# Mutations in a minibinder against a Stormageddonvirus helix-turn-helix protein

The target was the helix-turn-helix DNA binding domain protein from Stormageddonvirus.

Target sequence: MTATITEVSPQTVATARRALALIASEQRLIGYAEFGDLLTALGVEGVPPREHYSLRSRYLGHVLGAVGLENGRRGEPLLTAIVRHVVNGKLAEVNPKGYAWPVEQVYGLELSSNSAVAHSHREAERCHAHQWVL

Starting binder sequence: MKKLKKLKKKLLKILDKKKNSKEEFQSIIDEVEKISKKNKFSKKKKEIISIFRRLLKVKLSPSTVRIVIKLLIHELFSV

Predicted starting complex, target first:
Amino acid sequence: MTATITEVSPQTVATARRALALIASEQRLIGYAEFGDLLTALGVEGVPPREHYSLRSRYLGHVLGAVGLENGRRGEPLLTAIVRHVVNGKLAEVNPKGYAWPVEQVYGLELSSNSAVAHSHREAERCHAHQWVL
Amino acid sequence: MKKLKKLKKKLLKILDKKKNSKEEFQSIIDEVEKISKKNKFSKKKKEIISIFRRLLKVKLSPSTVRIVIKLLIHELFSV
């Protein structure tokens, strides 16, 4: 069986969480593409290159899901809310399905695409208000 | 020991400005390189130092470069 294993190491999750927490503490959002480049710059191995869009998107989704679960375990807001699509050079919305998954796991909610987007705005506000401990 | 703690504070203070020039980022990188030649660092911290050397060549916004540098400083100067 040649399962595509996108196992995300605990070290990768920890690195991603800490980086996103610092971004949140500066009242910022970040795009998916730049988030991937950020992880590469921090020495995270296995981040697919930008030209491999589908693999990269799947990998980053798995990293973000794991970060969201770790936030839940720590009783923190979900940092997945501050990572957004970039449309025409401007930060836009979360990926609704990818965002909804960790929210449903942590908060026990069932979200539609519209309610996932709405929840992400409120959760980003919580991230920006939170005093992060790295 | 106390010199490294003082250096950490100095470097983080440069980043408190919220807007940093390439020259300020380069000065932090130069200081990290300087201490890499004067001190023994673990294998993991040597990898962090190598990341500093490449940092201004990546396609990241200046505000994101600042986040990377801040995180790396915390990791480099951790116990």

All structures and outcomes described here came from computational predictions, not from measurements.

## The hydrophobic surface and its rim near target Arg28

Round 1 introduced I51Y in binder helix 3, where Ile51 rested against target Leu42. The mutant came out behind the starting design in the prediction. Tyr51 lay against target Gly43 instead, suggesting that the longer aromatic side chain could not reproduce the fit of isoleucine against the leucine.

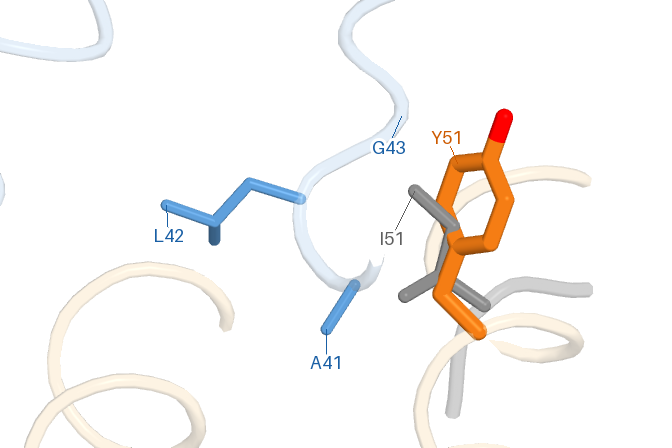
Close-up of I51Y, with the old side chain in gray, the new one in orange, and target Ala41, Leu42 and Gly43 in blue. Throughout, dashed lines are the polar contacts of just the one model drawn; the text follows the consensus of the predictions, so the two can differ.

In round 2, L71I altered a helix 4 leucine that touched target Arg18, Ala19, Leu22 and Leu42. Predicted affinity was essentially unchanged, and the starting design remained the incumbent. Ile71 kept all these neighbours except Arg18, while binder Leu72 lost contact with target Leu42. The site appeared to tolerate a differently branched hydrophobic residue.

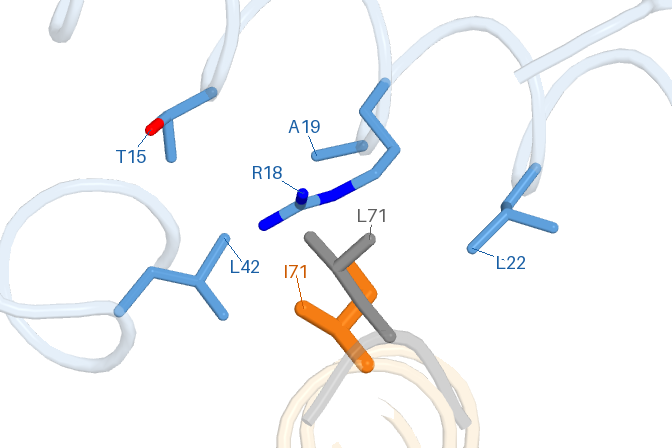
L71I beside target Arg18, Ala19, Leu22 and Leu42.

Round 3 tested S63F in helix 4, replacing a serine that lay against target Arg28 and hydrogen-bonded to it. The result was a predicted gain, and the mutant became the incumbent. Phe63 contacted target Ile23 as well as Arg28, although binder Thr64 lost its hydrogen bond to that arginine and binder Ile67 no longer touched target Glu26. Covering nonpolar surface with the ring probably outweighed the lost hydrogen bonds.

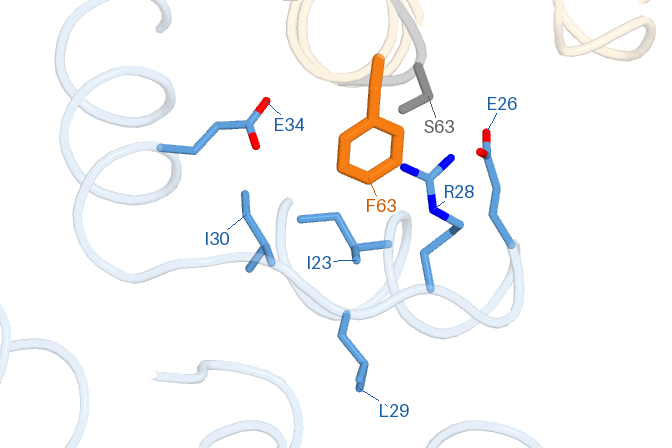
S63F among target Ile23, Glu26, Arg28 and Ile30.

Round 4 added I67T to the S63F design, at a helix 4 position that contacted target Leu22 and Ile23. Predicted affinity decreased sharply. Thr67 touched target Ile23 and Leu38 and hydrogen-bonded to Arg28, but it no longer reached Leu22, and binder Leu72 parted from target Leu42. The new hydrogen bond apparently could not compensate for a smaller, more polar residue in hydrophobic surroundings.

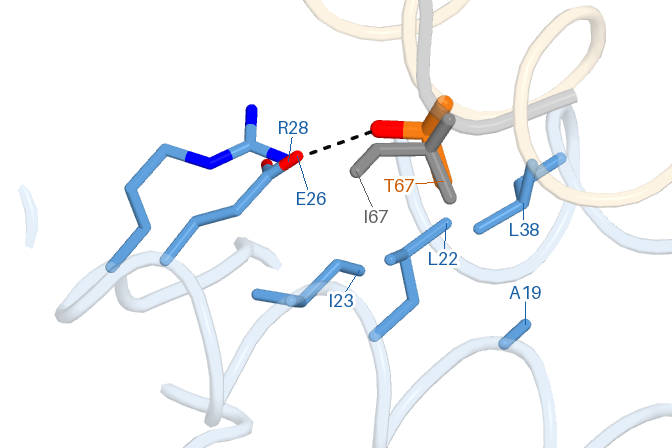
I67T with target Leu22, Ile23, Arg28 and Leu38.

## Around target Leu42, Glu34 and Arg28

Binder Leu72, in helix 4, leaned on target Leu42 and was mutated in round 5 (L72M). The change was predicted to diminish binding. Met72 made no persistent contact with the target, perhaps because its flexible chain settled less readily against Leu42 than a branched leucine did.

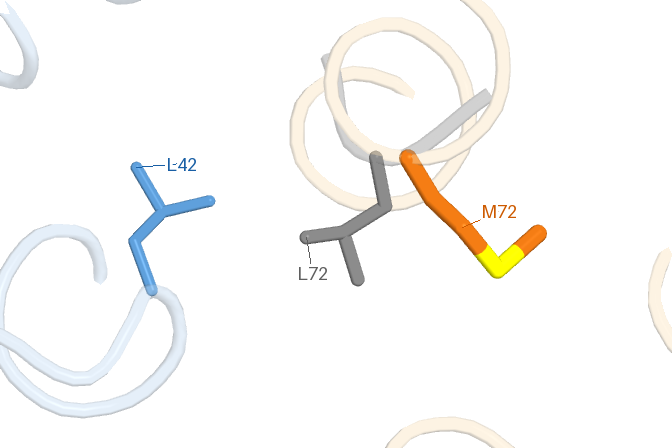
L72M next to target Leu42.

Round 6 made T64V in helix 4, where the threonine hydrogen-bonded to target Glu34 and sat against both Glu34 and Leu38. The mutant came out level in the prediction and was not retained. Val64 touched the same residues without the hydrogen bond, which implied that a compact shape could serve here even without the hydroxyl.

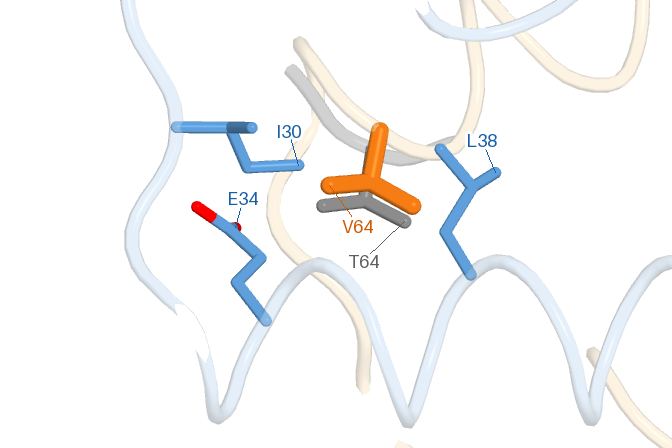
T64V near target Ile30, Glu34 and Leu38.

With L72F, round 7 returned to the helix 4 leucine beside target Leu42. A predicted loss followed. Phe72 still touched Leu42, so the contacts alone did not explain the result. Taken with the methionine variant, it suggested that this position favored the shape of leucine rather than hydrophobicity in general.

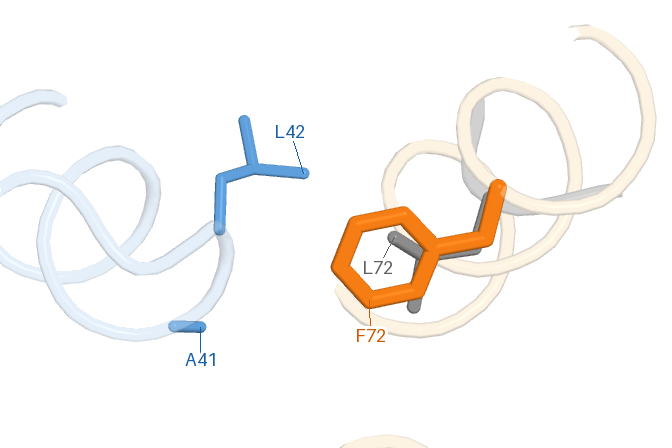
L72F alongside target Ala41 and Leu42.

Round 8 placed S61N in the loop before binder helix 4, where the serine donated a hydrogen bond to target Glu34. The mutation was predicted to destabilize the complex. Asn61 only grazed the glutamate, and the bond was gone. The short serine probably positioned its donor group in a way that the longer amide could not.

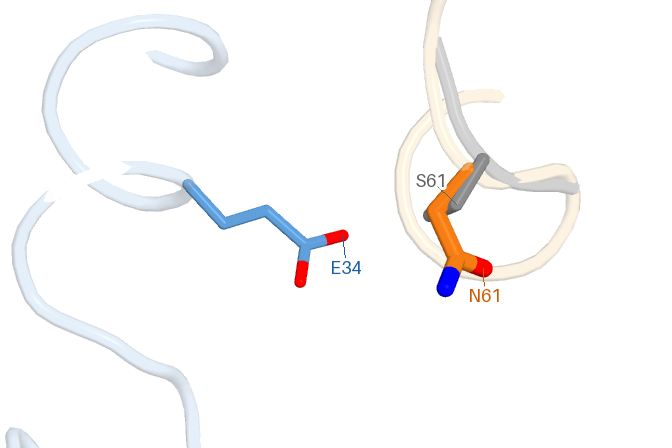
S61N opposite target Glu34.

In round 9, F63Y added a hydroxyl to the binder ring that lay against target Ile23 and Arg28. This design came out far behind the incumbent in the prediction. Tyr63 kept the same partners, leaving no evident cause in the contacts. One possibility was that the hydroxyl was crowded, or shielded from water without a hydrogen-bonding partner.

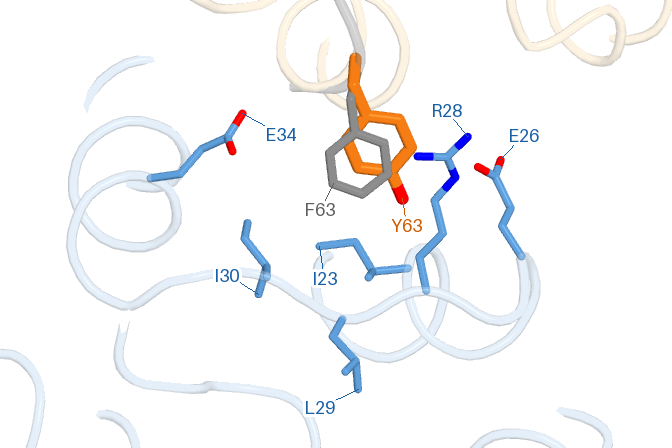
F63Y amid target Ile23, Arg28, Ile30 and Glu34.

Round 10, F63G, removed the same ring from its place on target Ile23 and Arg28. Predicted affinity decreased, though less severely than with tyrosine. Gly63 formed a backbone hydrogen bond to the arginine but offered nothing to the isoleucine. This fitted the view that a wholly nonpolar ring was useful here, although glycine may also have loosened the helix.

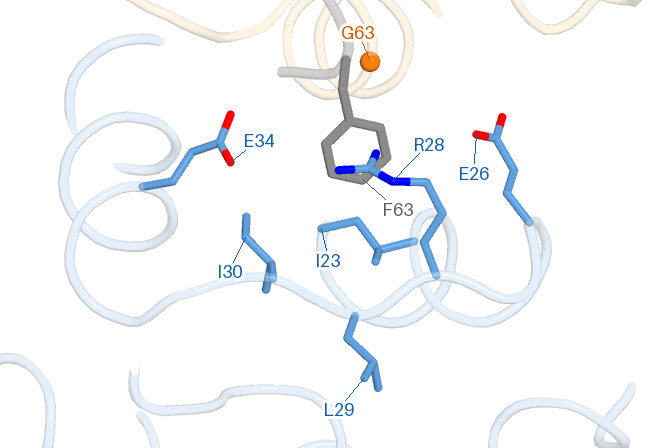
F63G with target Ile23, Glu26 and Arg28.

## The face of binder helix 4

Round 11 introduced V68A into the incumbent, which still carried only S63F, shortening a valine that contacted target Leu42. The mutation was predicted to boost binding greatly, and S63F+V68A became the incumbent. Ala68 itself only brushed target Leu38 and Leu42. Elsewhere, binder Ile51 regained contact with target Leu42 and binder Val58 with target Ala41, while the salt bridge between binder Lys70 and target Glu26 was lost. The smaller residue may have let the neighbouring parts of the binder settle closer, and alanine's stronger preference for helices may also have helped.

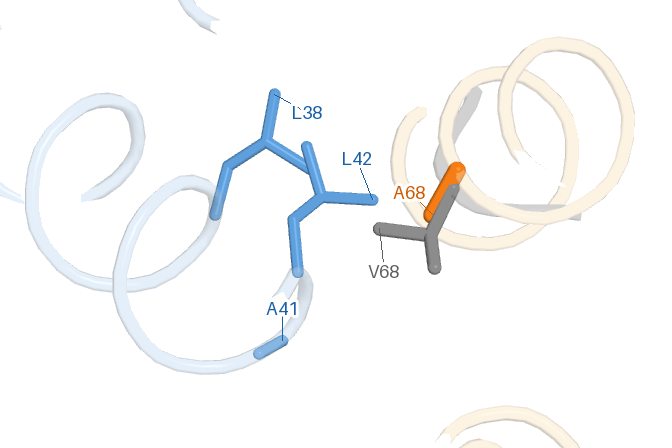
V68A facing target Leu38, Ala41 and Leu42.

On this new background, round 12 tested T64I at the threonine that hydrogen-bonded to target Glu34 and adjoined Leu38. The predicted loss was large. Ile64 touched target Ile30, Glu34 and Leu38 but made no hydrogen bond, and binder Leu60 lost its contact with target Leu38. Because valine had been tolerated, albeit before V68A, extra bulk seemed a likelier cause than the missing hydroxyl. Contacts gained elsewhere, including the salt bridge from binder Lys70 to target Glu26, did not compensate.

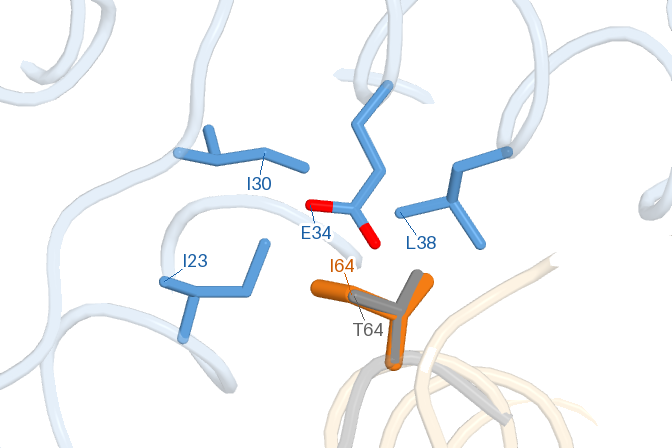
T64I among target Ile23, Ile30, Glu34 and Leu38.

Round 13 made K70P, replacing a lysine that lay along target Leu22. The change was predicted to destabilize the complex markedly. Pro70 scarcely reached that leucine, and binder His74 lost contact with target Leu134. Proline lacks the backbone amide hydrogen used in helical hydrogen bonding, so distortion of helix 4 may have mattered more than removal of the lysine.

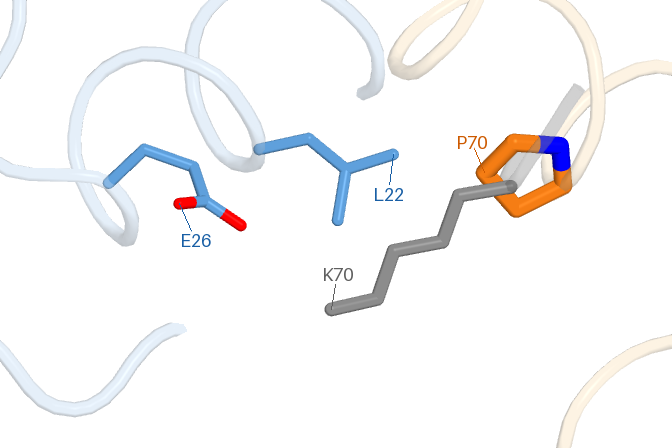
K70P near target Leu22 and Glu26.

## The flanks near target Asp37, Arg18 and Ala41

Round 14 introduced L60K in the binder loop, where the leucine nestled against target Asp37 and Leu38. Predicted affinity decreased steeply. Lys60 formed a salt bridge with Asp37 but left Leu38. Binder Val58 also lost contact with target Ala41, and binder Ser61 lost its backbone hydrogen bond to target Glu34. The leucine probably anchored the loop in a way that a complementary charge could not.

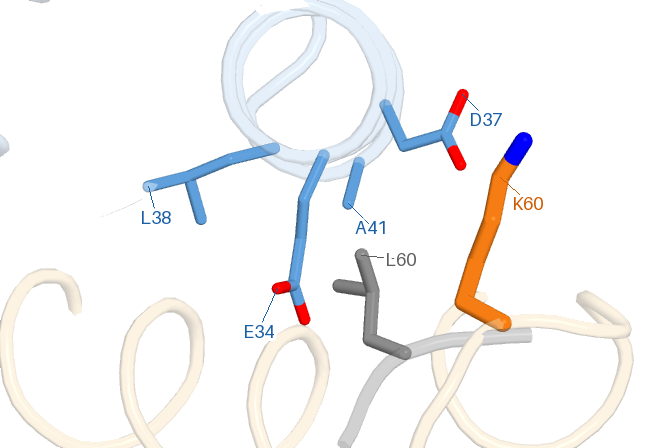
L60K beside target Glu34, Asp37, Leu38 and Ala41.

In round 15, L71F enlarged the helix 4 residue bordered by target Arg18, Ala19, Leu22 and Leu42. The prediction showed neither a clear gain nor a clear loss, so the incumbent was kept. Phe71 preserved those contacts and extended to target Thr15, and salt bridges formed from binder Lys70 to target Glu26 and from binder Glu75 to target Arg18. However, binder Arg66 came close to the similarly charged target Arg28. These effects may have cancelled, or the site may simply have accommodated varied hydrophobic shapes.

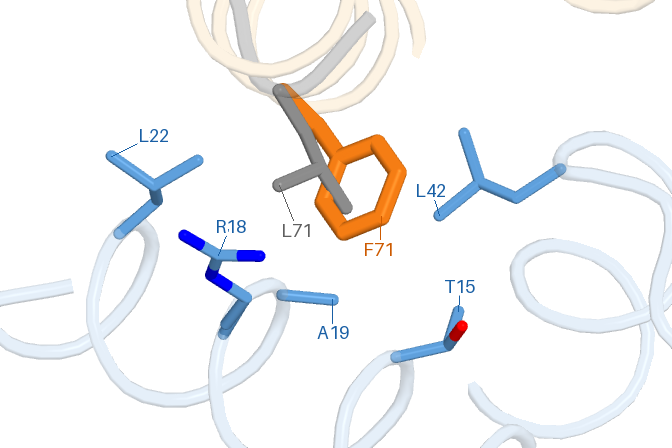
L71F with target Thr15, Arg18, Ala19, Leu22 and Leu42.

Round 16, L60E, put an acidic residue in place of the loop leucine that touched target Asp37 and Leu38. It was predicted to diminish binding substantially. Glu60 sat near the negative charge of Asp37 and did not contact Leu38, and binder Val58 and Ser61 lost the same interactions as in the lysine variant. Repulsion may have contributed, but the large predicted losses with both charges pointed to the missing hydrophobic anchor as the shared cause.

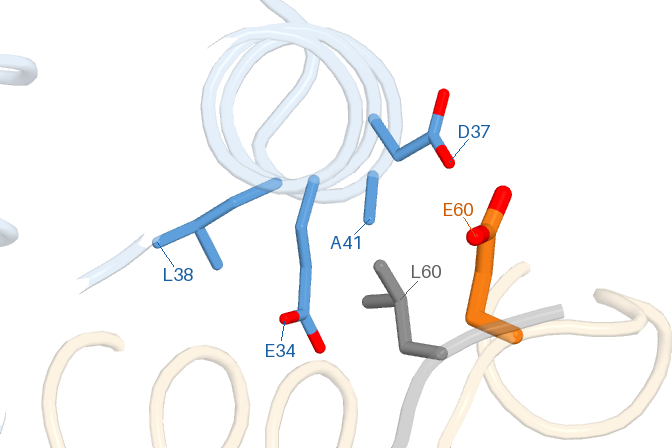
L60E near target Glu34, Asp37, Leu38 and Ala41.

Round 17 tested L55A in binder helix 3, at a leucine that made only glancing contact with target Ala41. The mutant came out far behind in the prediction. Ala55 was similarly marginal at the interface, and helix 4 even gained salt bridges to target Arg18 and Glu26, so the contacts did not account for the loss. Leu55 may instead have supported the binder's own fold beside the loop.

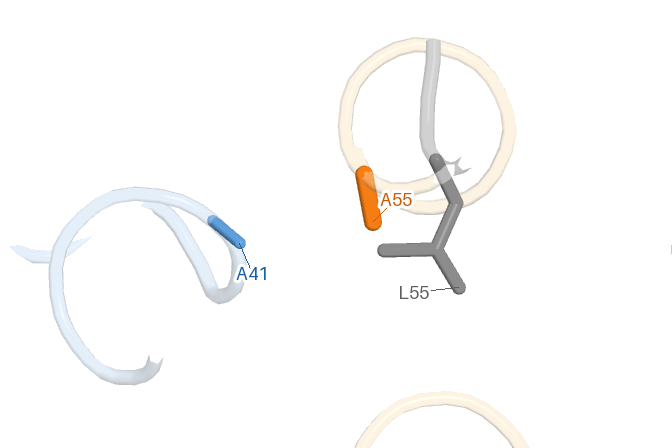
L55A across from target Ala41.

## The complete interface

The best design overall was S63F+V68A, which came out far ahead of the starting design in the prediction and had a confidently modelled interface.

Final binder sequence: MKKLKKLKKKLLKILDKKKNSKEEFQSIIDEVEKISKKNKFSKKKKEIISIFRRLLKVKLSPFTVRIAIKLLIHELFSV

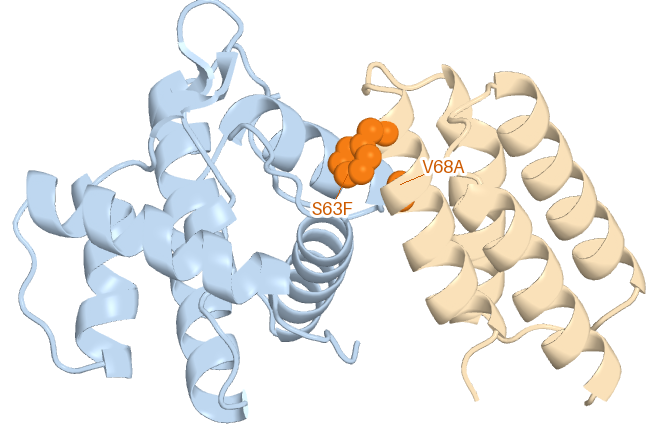
The whole final complex, with the target in pale blue, the binder in pale orange, and the side chains of binder Phe63 and Ala68 as orange spheres.

The predictions favored a binder that laid a closely fitted nonpolar helix face over target Ala19, Leu22, Ile23, Leu38 and Leu42. On that helix, they preferred phenylalanine at position 63 against target Ile23 and Arg28, isoleucine at 67, a small alanine at 68 and leucine at 72. Binder position 64 suited a compact threonine or valine, whereas position 71 accepted leucine, isoleucine or phenylalanine. Outside helix 4, the predictions favored binder Leu60 against target Leu38, binder Ser61 hydrogen-bonded to target Glu34, and the retention of Ile51 and Leu55 in helix 3.

They disfavored either charge at binder position 60, tyrosine or glycine at 63, threonine at 67, proline at 70, and methionine or phenylalanine at 72. The larger residues tried at 51, 61 and 64 also brought predicted losses, as did truncation at 55. Added salt bridges repeatedly failed to yield a predicted gain, so the predictions for this target favored nonpolar side chains of well-matched size over additional charge pairs.